Side-chain choices in a minibinder against a DUF995 protein

How does a small helical protein settle onto a surface that is both oily and charged? The site on this DUF995 domain-containing protein from Rhodobacterales has strands bearing aromatic and aliphatic side chains, bordered by loops rich in acids and arginines. Covering the oily groups is generally favorable, but any polar group stripped of water needs a new partner.

The target sequence is: MFASPSQIVPALALGLCLGFSGAVKATDTERFDSYTQGRTIHFDWEGQPYGAERYLPGQRVIWSFLDGRCIEGEWYMQAGDICFIYEDRPDAQCWSYQIDGTGLSVTIERDTGPALTLTEQKRPRDEMVCLGPEVGV

The starting minibinder, 64 residues long, is: QDIFDYIEEILDREGIEDFDELDREKQRVYDEALARGSSESNARAAAEAFRKMGEAILEERRRR

The predicted pose of the binder on its target:
Amino acid sequence: MFASPSQIVPALALGLCLGFSGAVKATDTERFDSYTQGRTIHFDWEGQPYGAERYLPGQRVIWSFLDGRCIEGEWYMQAGDICFIYEDRPDAQCWSYQIDGTGLSVTIERDTGPALTLTEQKRPRDEMVCLGPEVGV
Amino acid sequence: QDIFDYIEEILDREGIEDFDELDREKQRVYDEALARGSSESNARAAAEAFRKMGEAILEERRRR
């Protein structure tokens, strides 16, 4: 008669699993934070300086139009976009983003007119200055 | 609301309607940035950005 029951367990592929999925999905927030954390990034609009954003721990930011005034805010990811909310404004601004060998670029669609794209200025810039919120935005 | 809305509010508040007035406000932007401690390079950048965006807004208004 047939001898042993085939308790065949290809006991090989154990414990391998499934750590793969987490790594793939965590990249936007971690990628953006890894690129920006601890830096001040200057942005250009159409070849002209636009402003600078300082990135702080805890996804906090400080924005300046380089005129000696600064605005505090936060960033977070939403549906693959990078969203900023500032203390002086009630609504978040959400931008698509790209990071590549030329740096960071961000784009926001406008209700009227063409999309607004800001690009990282990689040439050395003087540090942004914040001389207090009493001058306002 | 975008950067053009911000500049447009300045133009309306200061009553700027032509390029001569825009150039005078550019100088004020520069001088105030320096007074607040911005470097000369950053103060120039702020003033030039204001001027470029202000010109774009005034040109759009003239087409209307």

Every structure and outcome here is a computed prediction, with no binding experiment behind it. Each trial alters the working design, the best binder so far, and its substitutions carry forward only if the variant improves on it.

Q: Binder Ala45, in helix 3, rests against target Pro49. What does Ala45Gln do?

A: It is predicted to be harmful. Glutamine keeps the proline contact and hydrogen bonds to target Arg125, but binder Asn42 loses its bonds to that arginine and to the backbone of target Asp126. The newcomer may be competing with its neighbor.

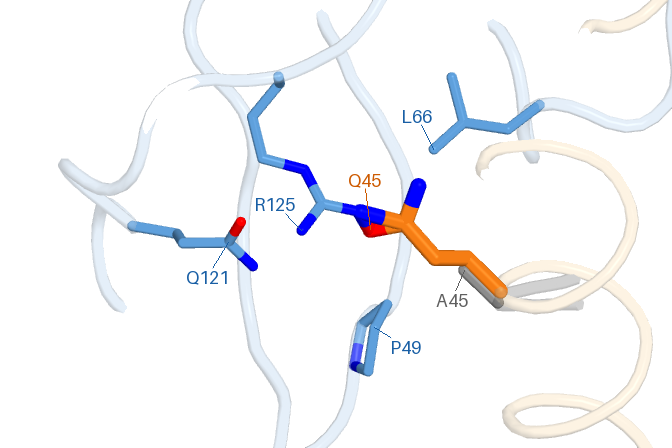
Ala45Gln, with the old side chain gray, the new one orange, and target residues including Pro49 and Arg125 blue. Only one of the repeated predictions is pictured each time, with dashes for its possible hydrogen bonds; the description keeps to bonds found in a majority of the models.

Q: What about reversing a charge in helix 2 with Arg36Asp?

A: The variant is far less likely to bind, by the model. The arginine hydrogen bonds to the backbone of target Asp67 and lies against target Gly68, Arg69 and Leu131. With aspartate, no reliable placement emerges. A short acid probably lacks the reach and may be repelled by Asp67.

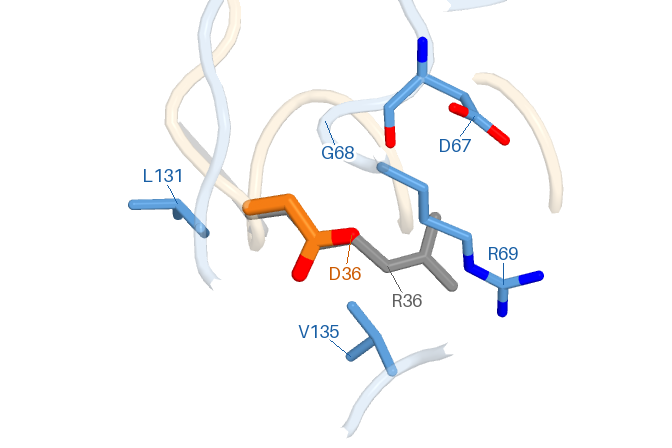
Arg36Asp, overlaid on the earlier pose, near target Asp67, Gly68 and Arg69.

Q: Suppose Tyr6Arg, Arg36Ser and Asn42Arg arrive together, one in each helix?

A: The result is far inferior by the score. The original residues touch target Phe65, the Asp67 loop and the Arg125 loop, respectively. The variant's position is too uncertain to show new contacts, so the blame cannot be divided.

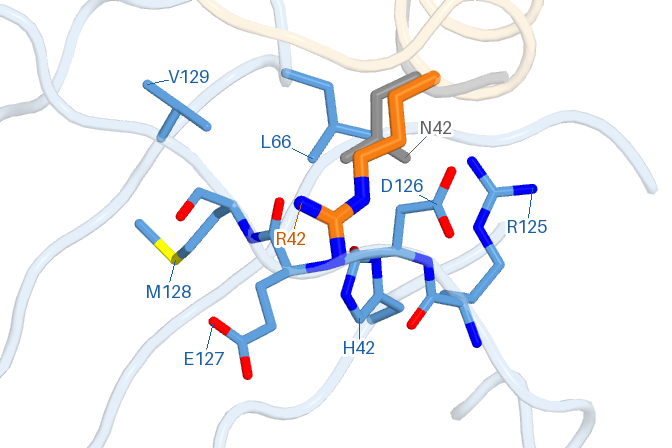
Asn42Arg, overlaid on the earlier pose, near target Leu66, Arg125 and Asp126.

Q: How do Phe4Met, Arg36Lys and Glu48Gln fare?

A: Together they are predicted to be harmful. In helix 1, methionine keeps phenylalanine's contact with target Arg110 but loses target Trp45. Lysine preserves the charge, yet gives up the bond to target Asp67 and the contact with Leu131. Either loss could matter, while binder position 48 only grazes target Gln48 before and after.

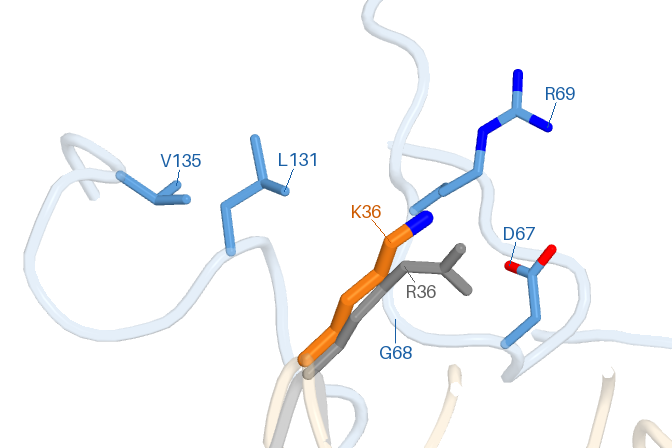
Arg36Lys beside target Asp67, Arg69 and Leu131.

Q: What follows from Phe4Asn with Ala45Arg?

A: Binding becomes less likely, by the model. Binder Asn4 lacks the contact with target Trp45, while binder Arg45 still meets target Pro49. The whole binder shifts: its Gln1 gains contacts, but its Asn42 loses target Leu66 and Arg125, apparently a poor exchange.

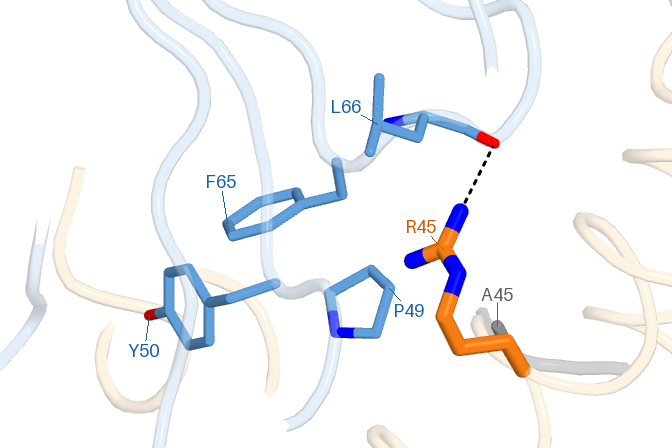
Ala45Arg near target Pro49 and Tyr50, with the old binder overlaid on the new pose.

Q: Do Asp12Glu in helix 1 and Met53Leu in helix 3 change anything?

A: They are predicted to be harmless, with no clear gain, and are not kept. Position 12 makes no lasting target contact, and leucine covers target Trp45 and Tyr50 as methionine does. New contacts at the binder's N-terminus bring no evident benefit.

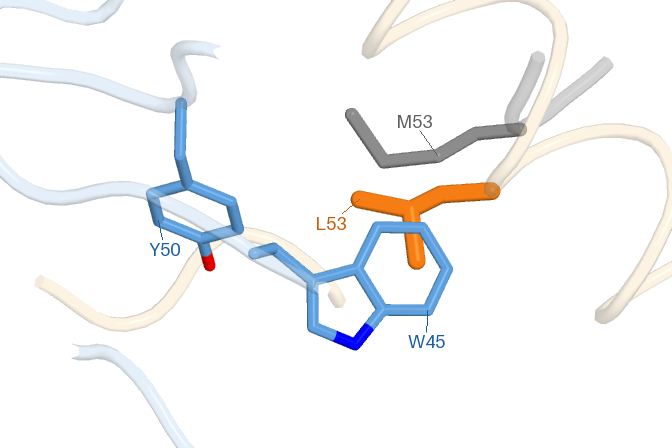
Met53Leu against target Trp45 and Tyr50.

Q: What happens when Ala35Lys, Ser39Asp and Lys52Glu redistribute charge?

A: This variant is inferior by the score. Binder Ser39, in a loop, hydrogen bonds to target Asp126, and binder Lys52 lies along target Trp45 and Gln48 while bonding to the Glu46 backbone. The new acids keep none of this, plausibly because each faces a target acid. Binder Lys35 merely brushes target Leu131.

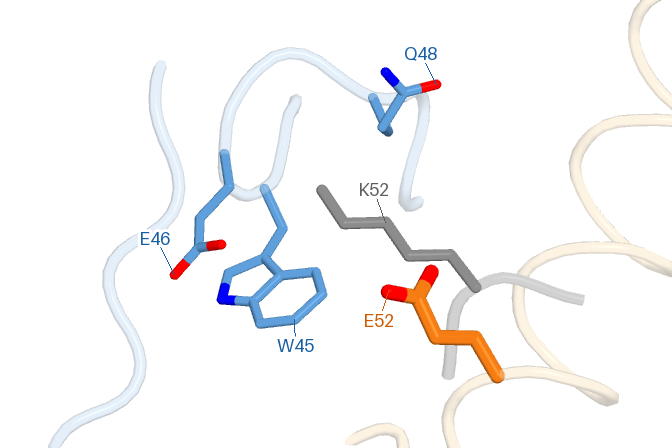
Lys52Glu near target Trp45, Glu46 and Gln48.

Q: And Ser38Ala, Met53Leu and Ala56Arg?

A: The combination is predicted to be helpful and becomes the working design. Where alanine had no stable partner, Arg56 in helix 3 lies against target Trp45 and forms a salt bridge with Glu46. Binder Ala38 gives up serine's bonds to the backbone of target Leu66 and Gly68, and binder Leu53 keeps Trp45 but leaves Tyr50. The arginine is a plausible cause, though no trial isolates it.

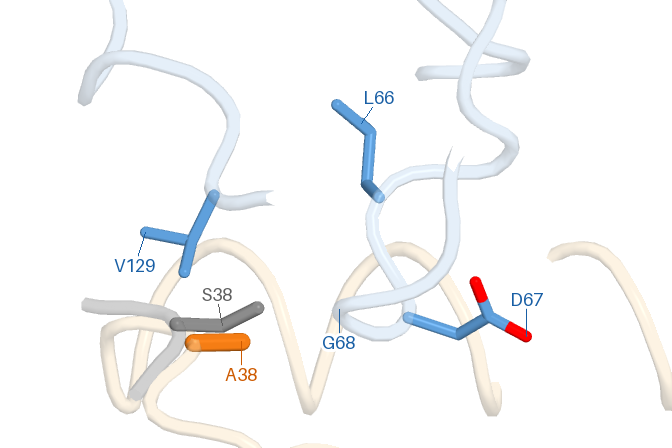
Ser38Ala beside target Leu66, Gly68 and Val129.

Q: On that background, what do Phe4Ser and Arg36Met do?

A: They make binding far less likely, by the model, and leave no dependable pose. In the working design, Phe4 covers target Arg110 and Leu116, and Arg36 now also forms a salt bridge with target Asp67. Serine lacks the bulk and methionine the charge, so both may contribute.

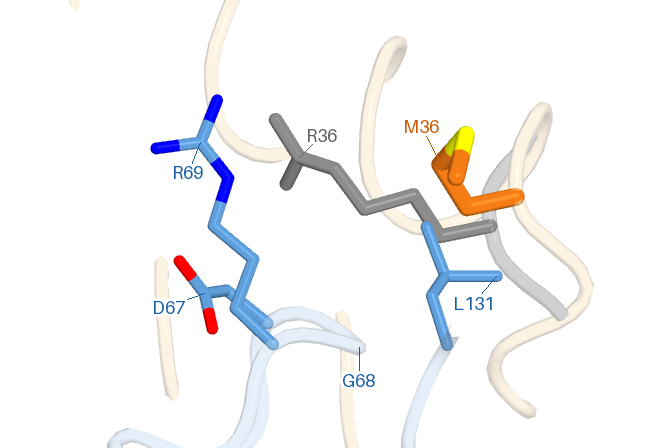
Arg36Met, overlaid on the earlier pose, near target Asp67 and Arg69.

Q: How does Asp2Ser paired with Arg36His compare?

A: By the score, it is inferior. Histidine stays against target Gly68 and Arg69 and adds Gly132 and Pro133, but loses arginine's hydrogen bond and salt bridge to Asp67. Binder position 2 also loses its backbone bond to target Gln93. The added packing seems not to repay these polar losses.

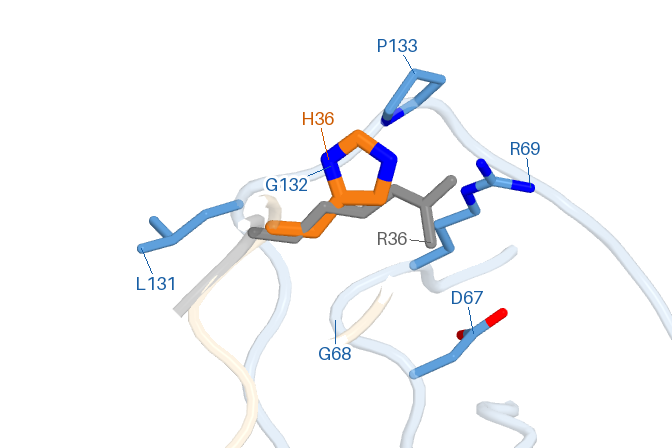
Arg36His among target Asp67, Arg69, Gly132 and Pro133.

Q: What comes of Asn42Tyr and Arg56Met, both in helix 3?

A: The pair is predicted to be very harmful, and the variant cannot be placed with confidence. Binder Asn42 fits against target Leu66 and bonds to the backbone of Asp126 and Glu127, where tyrosine may be too large. Methionine, for its part, cannot reproduce the salt bridge to target Glu46.

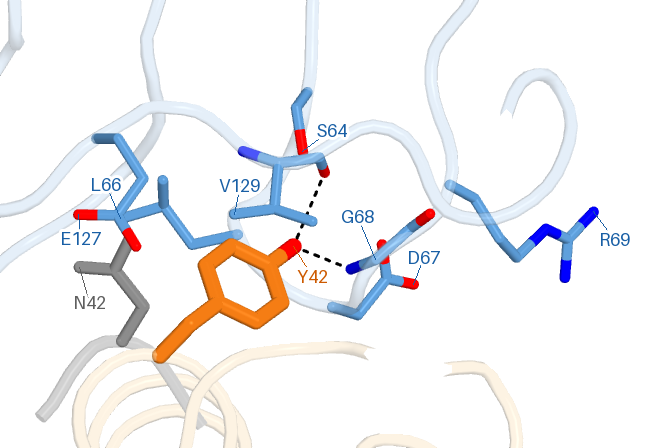
Asn42Tyr near target Leu66, Glu127 and Val129.

Q: What if Arg36Ser accompanies Ala38Ser?

A: The design is far inferior by the score. Binder Ser38 recovers its bonds to the backbone of target Leu66 and Gly68, but binder Ser36 touches only Gly68, abandoning Asp67 and Arg69. Given the earlier trials, losing the arginine is the likelier cause.

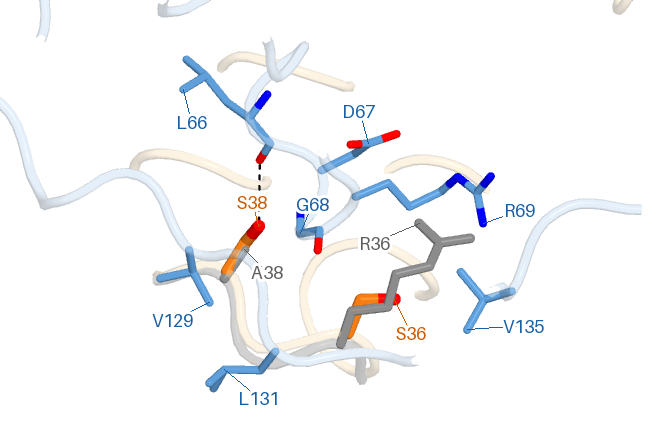
Arg36Ser and Ala38Ser along target Leu66, Asp67, Gly68 and Arg69.

Q: What does Ala49Leu, in helix 3, do by itself?

A: It makes the design more likely to bind, by the model, and joins the working design. Alanine scarcely reaches target Pro49, whereas leucine nestles against target Trp45, Gln48 and Tyr50, probably filling a gap beside the aromatic rings. Binder Gln1 also gains a hydrogen bond to target Asp88.

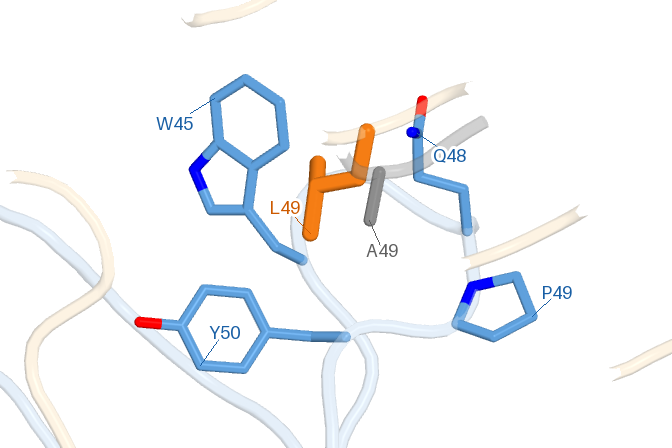
Ala49Leu with target Trp45, Gln48, Pro49 and Tyr50.

Q: How does the binder respond to Gln1Thr and Asp5Glu near its N-terminus?

A: It is about level by the score, so the working design stands. Threonine keeps the backbone bond to target Tyr50 and the packing against Trp63, Phe65 and Tyr86, losing the bond to Asp88, which seems dispensable. Either acid at binder position 5 only skims target Arg89.

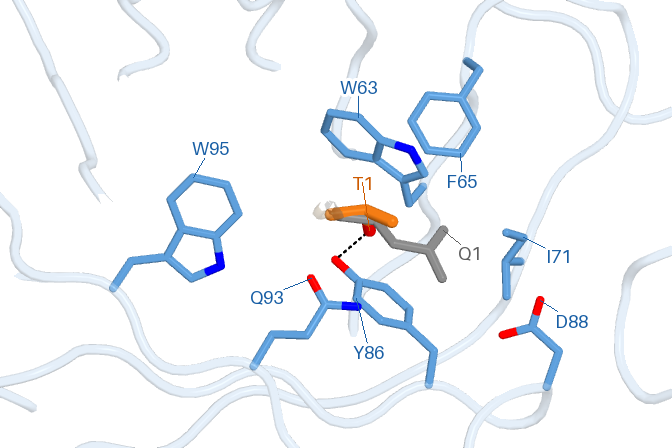
Gln1Thr near target Trp63, Phe65, Tyr86 and Asp88.

Q: What about Ser41Glu and Ala43Tyr, early in helix 3?

A: They are predicted to be severely harmful. The original residues only lightly touch target Asp126 and Leu66, respectively, so lost contacts explain little, and the variant has no trustworthy pose. Repulsion between acids or crowding by tyrosine is possible.

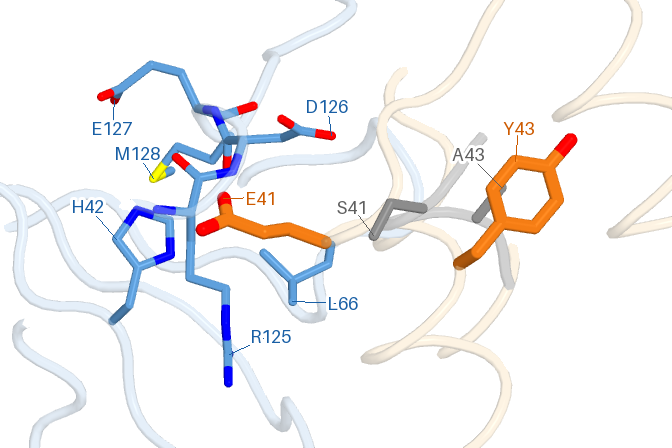
Ser41Glu and Ala43Tyr, overlaid on the earlier pose, near target Leu66 and Asp126.

Q: Where do Tyr6Arg and Leu49Ala lead?

A: To a design less likely to bind, by the model. Binder Arg6 keeps target Phe65 and trades tyrosine's hydrogen bond to Asp67 for a salt bridge with Asp88, but sits close to the positive Arg89. Binder Ala49 surrenders leucine's aromatic packing, which probably explains at least part of the decline.

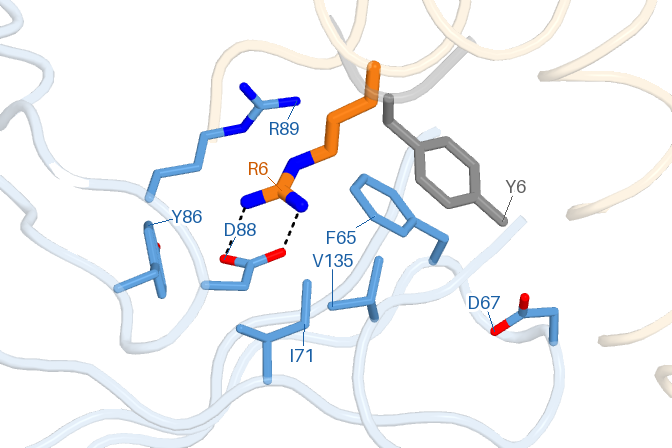
Tyr6Arg among target Phe65, Asp67, Asp88 and Arg89.

Q: What is the effect of removing one methyl group with Ala46Gly?

A: The substitution is predicted to be harmful. Alanine's contact with target Asp67 disappears, and binder Leu49 and Lys52 lose interactions with target Gln48. Glycine's flexibility may also loosen helix 3.

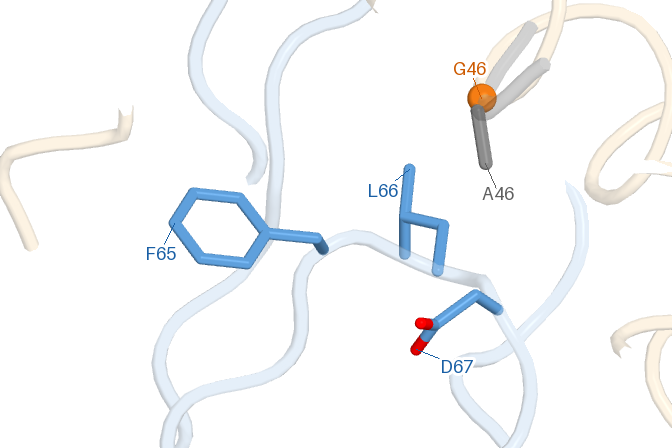
Ala46Gly opposite target Phe65, Leu66 and Asp67.

Q: How do Ile3Leu and Tyr6His fare in helix 1?

A: The variant is superior by the score, and both are kept. Leucine preserves isoleucine's contacts with target Tyr50 and Phe65. Histidine stays on Phe65 and, in place of tyrosine's bond to target Asp67, packs against and hydrogen bonds to Arg89. A small, largely neutral ring may suit that positive neighbor, but the two substitutions are not tested apart.

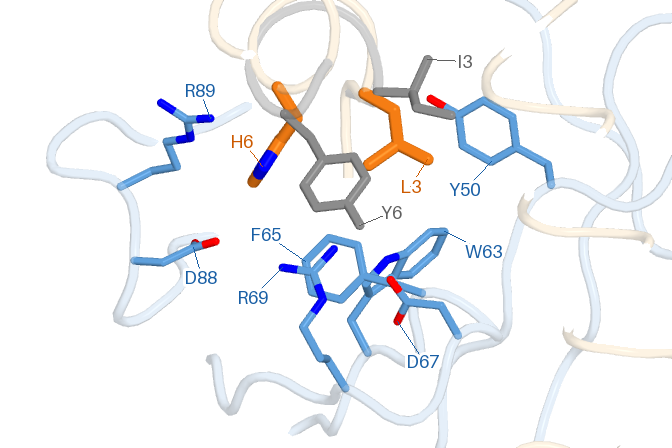
Ile3Leu and Tyr6His near target Tyr50, Phe65 and Arg89.

This design is the best of the series and far superior to the start by the score. It carries Ile3Leu, Tyr6His, Ser38Ala, Ala49Leu, Met53Leu and Ala56Arg, and its interface is predicted with confidence.

Its sequence is: QDLFDHIEEILDREGIEDFDELDREKQRVYDEALARGASESNARAAAELFRKLGERILEERRRR

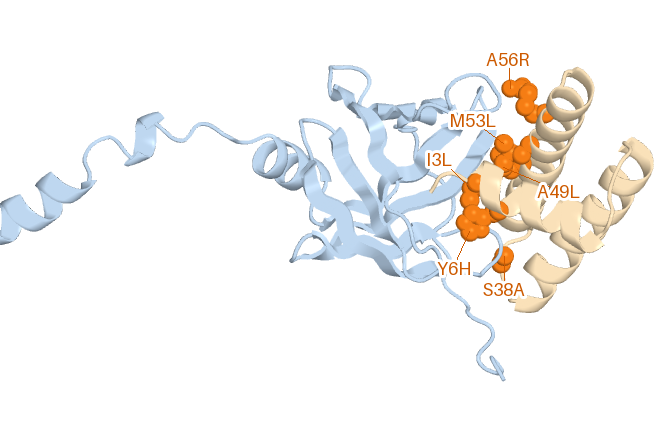
The final complex, with the target pale blue, the binder pale orange, and side chains that differ from the start as orange spheres.

What, then, does this target want? Over its strands, the predictions favor substantial hydrophobic side chains. The clearest case is binder Leu49 against target Trp45 and Tyr50, supported by leucine or methionine at position 53. In helix 1, the best design sets Leu3 and His6 on target Phe65, and Phe4 on target Arg110 and Leu116.

At the target's loops, the predictions favor polar groups of matching reach. Binder Arg36 engages target Asp67, and every variant replacing it fares worse, although only aspartate is tried alone. Binder Lys52 and Arg56 lie across target Trp45 and pair with Glu46, while the compact binder residues Ser39, Ser41 and Asn42 hydrogen bond to the target's Asp126 and Glu127 segment.

The predictions disfavor glycine at binder position 46 and long polar side chains at 45, so alanine suits both. With less certainty, because these substitutions come in groups, they also argue against acids at binder positions 39, 41 and 52, bulky residues at 42 and 43, and giving up the ring at 4.